# Binder substitutions against a bacterial DUF3303 protein

The target was a DUF3303 domain-containing protein from bacteria.

Target sequence: MYFMNICTWSPEDEKEVEKRRANWKWPKGVNVICEFIDLQGCRAINVIEADASGLIASRKSWIDVMLFETFPVHPFGASKDLLKK

Starting minibinder: MKMALLMLINMFLEIMEKYNKGEINDEQFRERLEEKIPIAKYYIEEAKKKKSPYTYKMKMVLQGAEYLAQNINKDYVKVLIEYLKILRKMVEAS

Structure prediction before any mutation:
């Protein structure tokens, strides 16, 4: 199942988030479709394909500094090619 | 606030598992979620006042229930059941 994640943090954590992301890798079993950072800061957006274990593992290192808005999505229009595996 | 988080997890798991087993229909599922959502919001506000480390985990539990109350998706129910079970084990071990 595909999930949209909208991740936010406070301005005081901006440097910690940047440093931590530079040294962090997505957990095994998570298929990262896209990953973007808001150019105004304090927000990142990603789409992943994962199960419940993958969702937990991807959040575990960030739960002290990030809030997550997560919801299911499905490939649509131009992204229908994701279903051709 | 640990026990409040565990109670919220178990409360939504019961509803989601009954729906997943076909013991309640879509309307009953939505109604039960809507009935319990205010309870979760109450405990989140109490956890915020106490600056509890469990506030964020309570918000994650509520987010799934709120989504499903407005947008029923059977595959997402199955993912959330497993998510809540894993979260429960993590909380019990902490």
């Amino acid at each position: 199942m595909y999930f949209m994640n909208i991740c936010t943090w406070s301005p005081e954590d901006e440097k910690e988030v940047e440093k931590r992301r530079a040294n962090w890798k997505w957990p095994k079993g998570v298929n990262v479709i896209c990953e973007f950072i808001d150019l105004q800061g304090c927000r990142a957006i990603n789409v992943i394909e994962a199960d419940a274990s993958g969702l937990i593992a991807s959040r575990k290192s960030w739960i002290d500094v990030m809030l997550f808005e997560t919801f299911p999505v499905h490939p649509f229009g131009a992204s229908k090619d994701l279903l051709k595996k | 606030m640990k026990m409040a988080l565990l109670m919220l997890i178990n409360m939504f798991l019961e509803i989601m598992e009954k729906y997943n087993k076909g013991e309640i229909n879509d309307e009953q599922f939505r109604e039960r979620l809507e009935e319990k959502i205010p309870i979760a919001k109450y405990y989140i506000e109490e956890a915020k006042k106490k600056k509890s480390p469990y506030t964020y985990k309570m918000k994650m539990v509520l987010q799934g229930a709120e989504y499903l109350a407005q947008n029923i998706n059977k595959d997402y129910v199955k993912v959330l059941i497993e998510y809540l079970k894993i979260l429960r084990k993590m909380v019990e071990a902490s």

All structures and outcomes here were predicted rather than measured, and real binding may differ.

## Aromatic contacts with the target's strands and loop

The first mutant combined Y56L and Y76M. On binder helix 3, Y56 had rested against target I63, M66 and L67, while Y76 on helix 4 had covered target M1, F3 and P72. By the model, this mutant was far less likely to bind than the starting design, which remained the baseline. No reliable complex emerged. Smaller side chains may have left hydrophobic surface uncovered, but the two effects could not be separated.

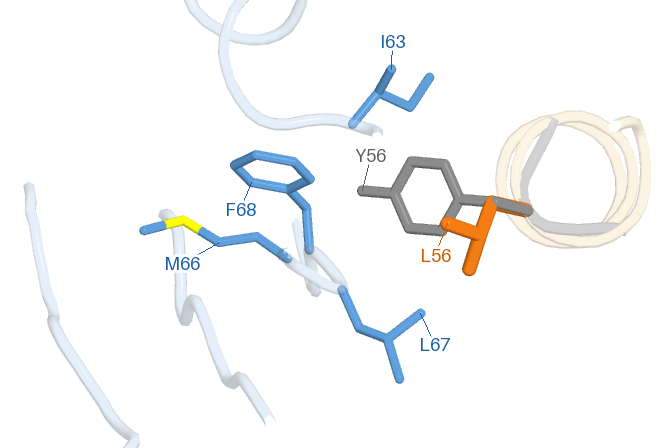
Y56L overlaid on the baseline pose near target I63, M66 and L67, with the old side chain gray, the new one orange and target residues blue. Dashes in these pictures mark polar contacts in a single prediction; some don't hold up in repeat predictions, and the text doesn't count them.

Next, Y76M came with Q63N and D75F. Binder Q63 had hydrogen-bonded to the backbone of target F68 and T70, and binder D75 had only grazed target M1. Predicted binding became much less likely, and the binder could not be placed with confidence. Loss of the ring at 76, shared with the previous mutant, was a plausible cause.

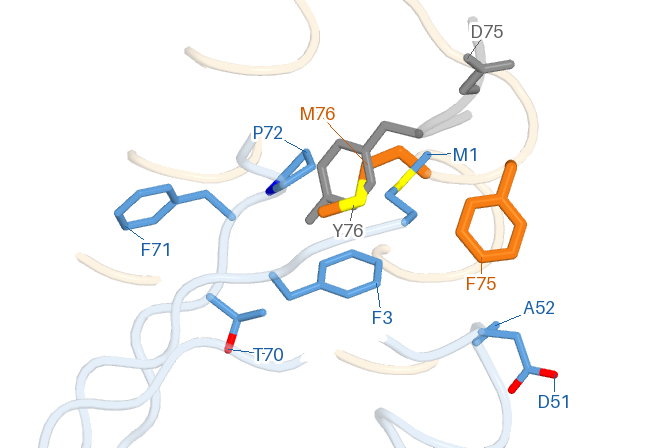
Y76M and D75F beside target M1, F3, A52 and P72.

## Facing the target's helix

Another mutant carried K59A, M60E and I86L. Binder K59 had made no lasting contact, M60 had touched target F68, and I86 had lain against target A52, S53 and I56. The model judged it more likely to bind, and all three substitutions entered the baseline.

Binder E60 formed a salt bridge with target R59, L86 kept target A52 and I56, and A59 brushed target L67. Elsewhere, binder Y76 gained a hydrogen bond to the target T70 backbone, and binder L87 replaced M90 against target I56. Pairing a carboxylate with the positive arginine was an appealing explanation, although no substitution was tested alone.

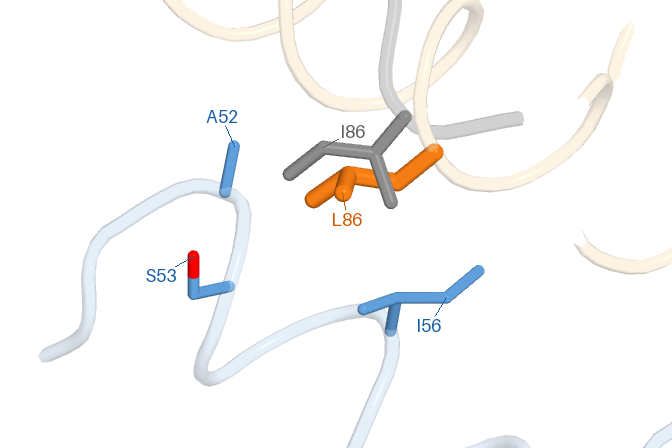
I86L against target A52, S53 and I56.

## The patch around target F3 and P72

N73Q, D75G and Y76R were then made together. Binder N73 and D75 had only skimmed target P72 and M1, respectively, whereas Y76 had sat against target F3 and P72. Binding was far less likely in the model, which found no dependable arrangement. Arginine's charge probably suited this nonpolar patch poorly, and glycine may have loosened helix 4.

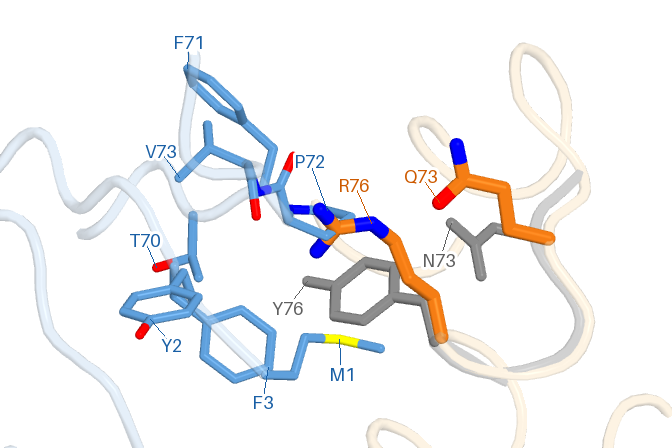
Y76R and N73Q overlaid on the baseline pose near target M1, F3 and P72.

E60F with Y76S replaced both the acid paired with target R59 and the ring on target F3 and P72. The computed likelihood of binding fell sharply, and the new contacts were uncertain. Phenylalanine cannot form a salt bridge and serine covers little surface, so either loss could have mattered.

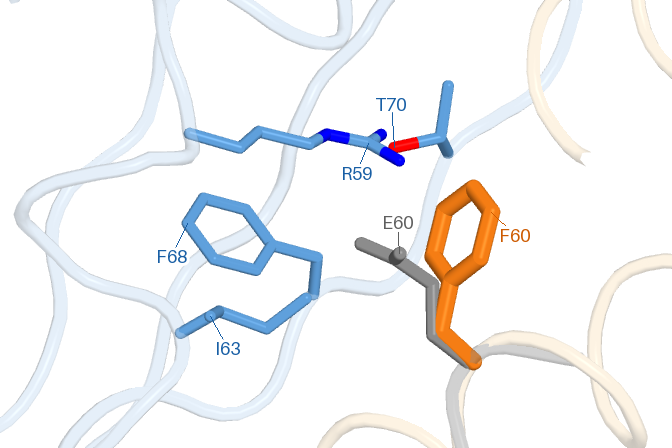
E60F overlaid on the baseline pose near target R59, I63 and F68.

Q63K and Y76L changed two binder residues that had hydrogen-bonded to the target T70 backbone. This mutant was predicted to be much less likely to bind and had no convincing placement. Leucine is hydrophobic but may have fitted less well than a flat ring, while lysine lacks an amide's ability to both donate and accept hydrogen bonds.

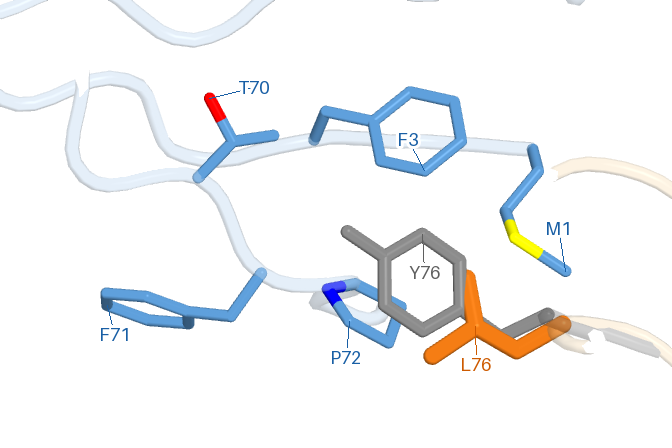
Y76L overlaid on the baseline pose near target F3, T70 and P72.

Y76F removed the hydroxyl that had bonded to target T70, and the accompanying L87F enlarged a residue touching target I56. By the model, binding became more likely, and this pair was carried forward.

Binder F76 still covered target F3 and P72, and F87 stayed on target I56. Binder E60 gained contact with target I63 and binder Q63 regained its bond to the target F68 backbone, while binder Y83 lost its hydrogen bond to target R59. The ring at 76 thus seemed to matter more than its hydroxyl. The larger surface of F87 may have supplied the gain, but this was not isolated.

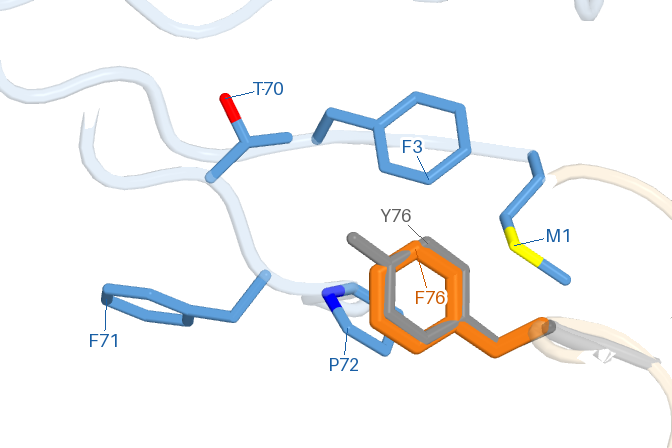
Y76F beside target F3, T70 and P72.

## The target's strand from F68 to P72 and the neighboring helix

Y67I was paired with E82V. Binder Y67 had leaned on target F71 and P72, while E82 had scarcely reached target A52. The model rated the mutant far less likely to bind and gave no trustworthy complex. Isoleucine may have fallen short of the surface that tyrosine covered. Both new residues were also beta-branched, a shape that helices tend to disfavor.

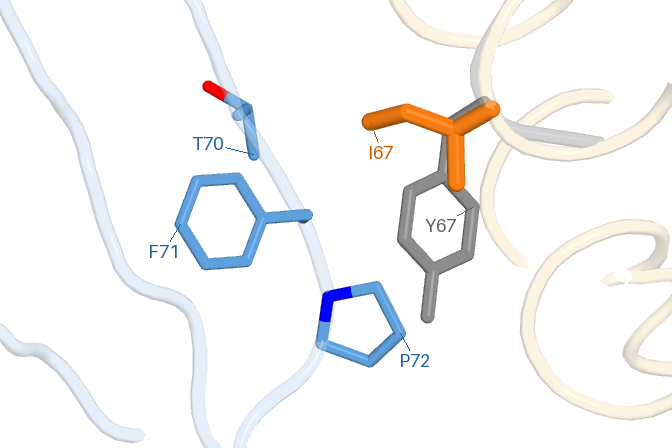
Y67I overlaid on the baseline pose near target F71 and P72.

The next mutant joined Y67I to Q63N and F87S. Binder Q63 had bonded to the target F68 and T70 backbone, and F87 had covered target I56. Modelled binding was much less likely, with no settled position for the binder. Shortening side chains against both the target's strand and its helix may have removed too much contact at once.

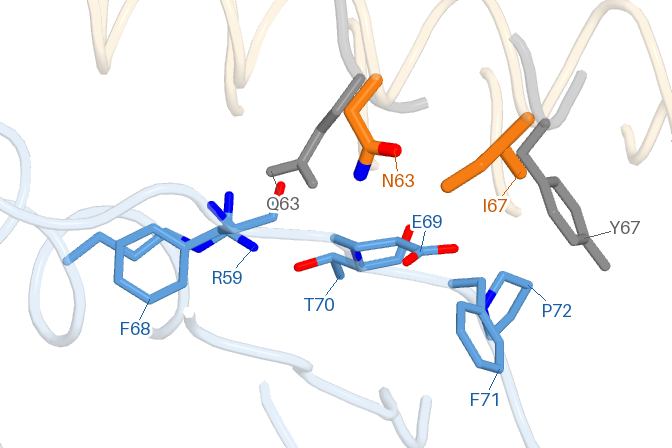
Q63N and Y67I overlaid on the baseline pose along target F68 to P72.

K57Y and E60Q altered two binder residues touching target I63, with E60 also salt-bridged to target R59. The predicted chance of binding was about the same, so the baseline was kept. Binder Y57 still met target I63, and Q60 hydrogen-bonded to target R59 while touching target I63 and F68. Binder Y83 regained its bond to target R59, and Q63 lost its bond to target F68. Neutral hydrogen bonds could apparently stand in for the salt bridge here.

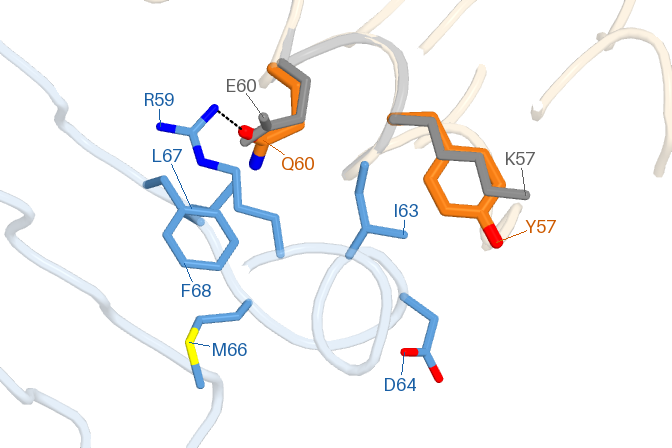
E60Q and K57Y beside target R59, I63 and F68.

Q63R, F76R and M90I followed. Binder Q63 had held the target strand's backbone, F76 had covered target F3 and P72, and M90 had lightly touched target I56, K60 and I63. This combination was far less likely to bind, by the model, and its contacts could not be assigned. The arginines plausibly disturbed both the backbone bonding and the nonpolar patch.

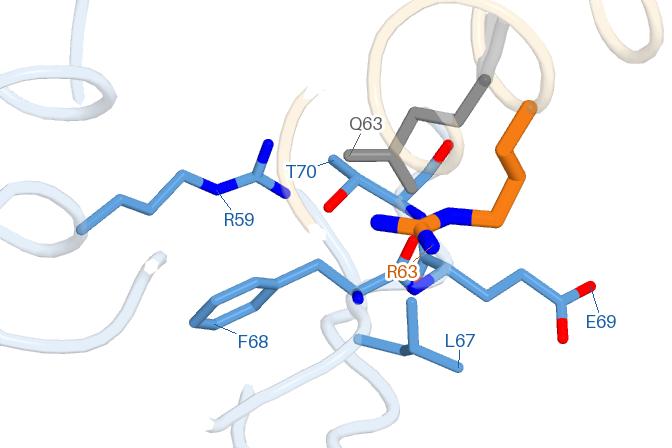
Q63R overlaid on the baseline pose near target F68, E69 and T70.

In the mutant with E60Y and F87G, the replaced acid had met target R59 and I63, and the replaced ring target I56. The predicted likelihood of binding dropped steeply, leaving no credible complex. Glycine offers no side chain and tends to destabilize helices, and tyrosine may have been too bulky beside target R59.

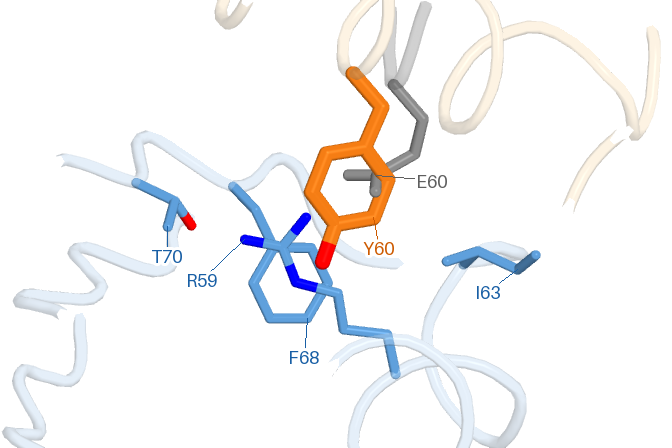
E60Y overlaid on the baseline pose near target R59, I63 and F68.

Q63R and Y67R exchanged the binder's partners for the target F68 and T70 backbone and for target F71 and P72. The model found binding much less likely, though it did place the binder. Binder R63 only grazed target F68 and made no backbone bonds, while R67 kept target F71 but lost P72. A regained bond from binder Y83 to target R59 apparently could not offset the poorer fit along the strand.

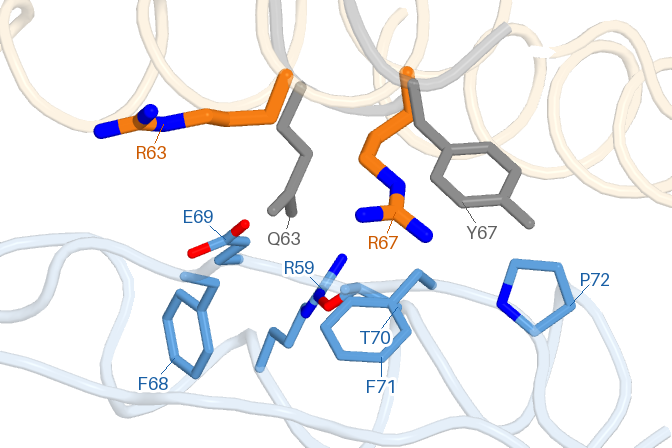
Q63R and Y67R beside target F68, T70, F71 and P72.

## The target's loop from I63 to M66

Y56R was combined with Q63N. Binder Y56 had lain along target D64, V65, M66 and L67, and Q63 had bonded to the target F68 and T70 backbone. The mutant was about as likely to bind as the baseline, by the model, and was not adopted.

Binder R56 hydrogen-bonded to the target D64 and V65 backbone while still touching V65 through L67. Binder N63 kept the bond to target T70 but not F68. The new loop bonds may have balanced that loss, or both substitutions may have been nearly neutral. Either way, Q63N could be tolerated, which cast more suspicion on its earlier companions.

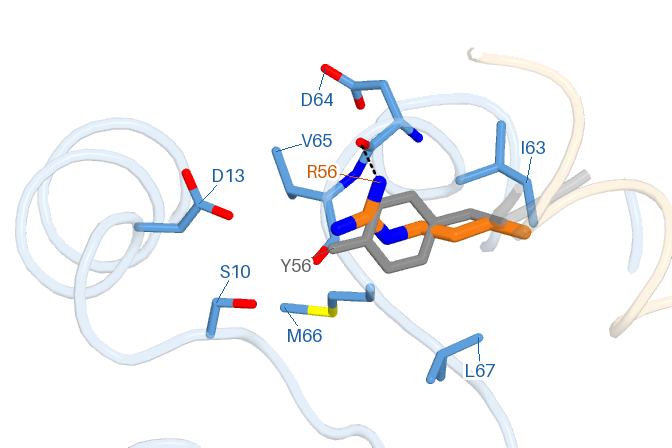
Y56R beside target D64, V65, M66 and L67.

## Around target A52, R59 and T70

E82L came with L86F. Binder E82 had made only slight contact with target A52, whereas L86 had nestled against target A52, S53 and I56. Binding became far less likely in the prediction, and no reliable geometry resulted. Phenylalanine may have crowded a site that accepted leucine and isoleucine, although losing the charge at 82 could also have contributed.

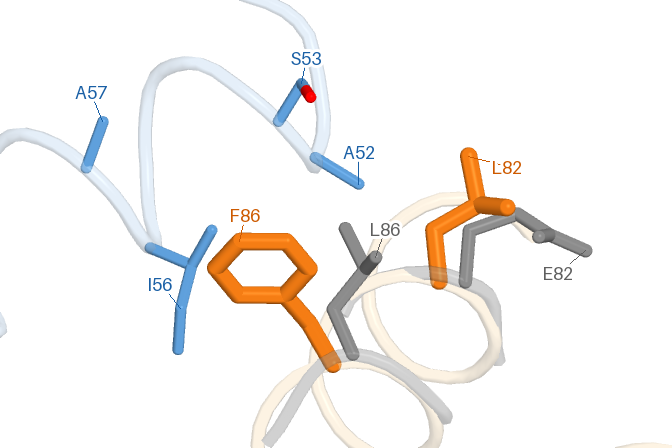
L86F and E82L overlaid on the baseline pose near target A52, S53 and I56.

E60D shortened the acid that had met target R59 and I63, while F76Y returned a hydroxyl to the ring on target F3 and P72. The model made this mutant more likely to bind, and it became the baseline.

Binder D60 kept both the salt bridge and the contact with target I63. Binder Y76 kept the ring contacts and hydrogen-bonded to the target T70 backbone. Binder Y83 again bonded to target R59, while Q63 lost its bond to target F68. The restored hydrogen bonds, the less flexible acid, or both may have helped.

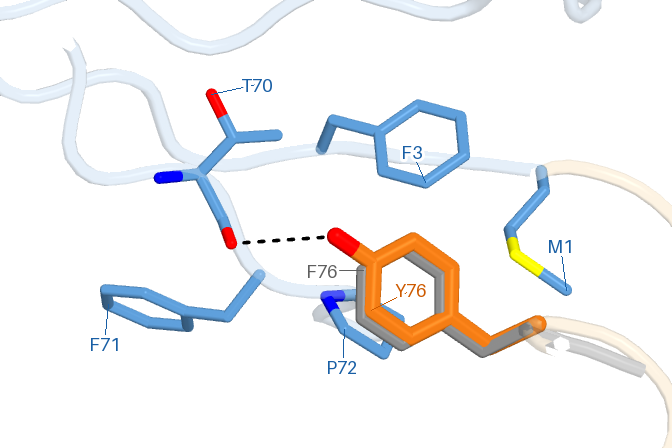
F76Y beside target F3, T70 and P72.

E82D and L86R changed the binder residue at the fringe of target A52 and the one against target A52, S53 and I56. By the model, the mutant was much less likely to bind, and its placement was uncertain. Since position 82 stayed acidic, the likelier cause was a long, charged arginine at a compact, largely nonpolar site.

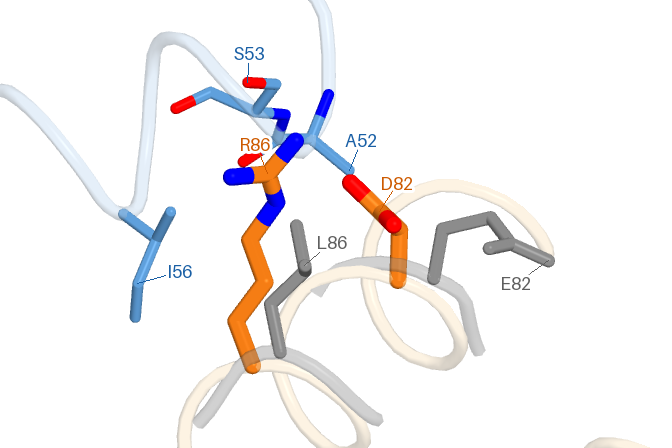
L86R and E82D overlaid on the baseline pose near target A52, S53 and I56.

## The whole interface

The best design carried K59A, M60D, I86L and L87F, with tyrosine restored at 76. It was predicted to be far more likely to bind than the start, with a confidently modelled interface.

Final sequence: MKMALLMLINMFLEIMEKYNKGEINDEQFRERLEEKIPIAKYYIEEAKKKKSPYTYKMADVLQGAEYLAQNINKDYVKVLIEYLKLFRKMVEAS

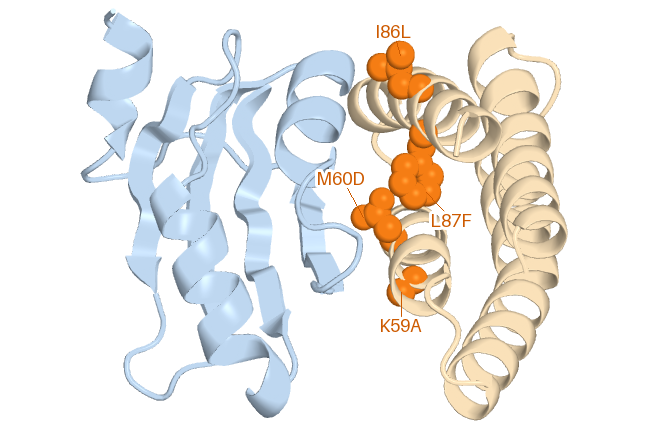
The final complex, with the target pale blue, the binder pale orange and side chains that differ from the start as orange spheres.

Along the target's strands, the predictions favored aromatic rings at binder 76, over target F3 and P72, and at binder 67, over target F71 and P72, plus an amide at binder 63 for the target T70 backbone. Against the target's helix, they favored an acid or possibly glutamine at binder 60 for target R59, leucine at 86 and a large hydrophobic residue at 87 for target I56. Binder V79 and Y83 also lined the interface but were never varied, and binder 56 accepted tyrosine or arginine against the target's loop.

The predictions disfavored mutants with nonaromatic residues at binder 67 or 76, positive charge at 63, rings at 60, phenylalanine or arginine at 86, or tiny residues at 87. Because every mutant combined substitutions, each of these preferences remained an inference.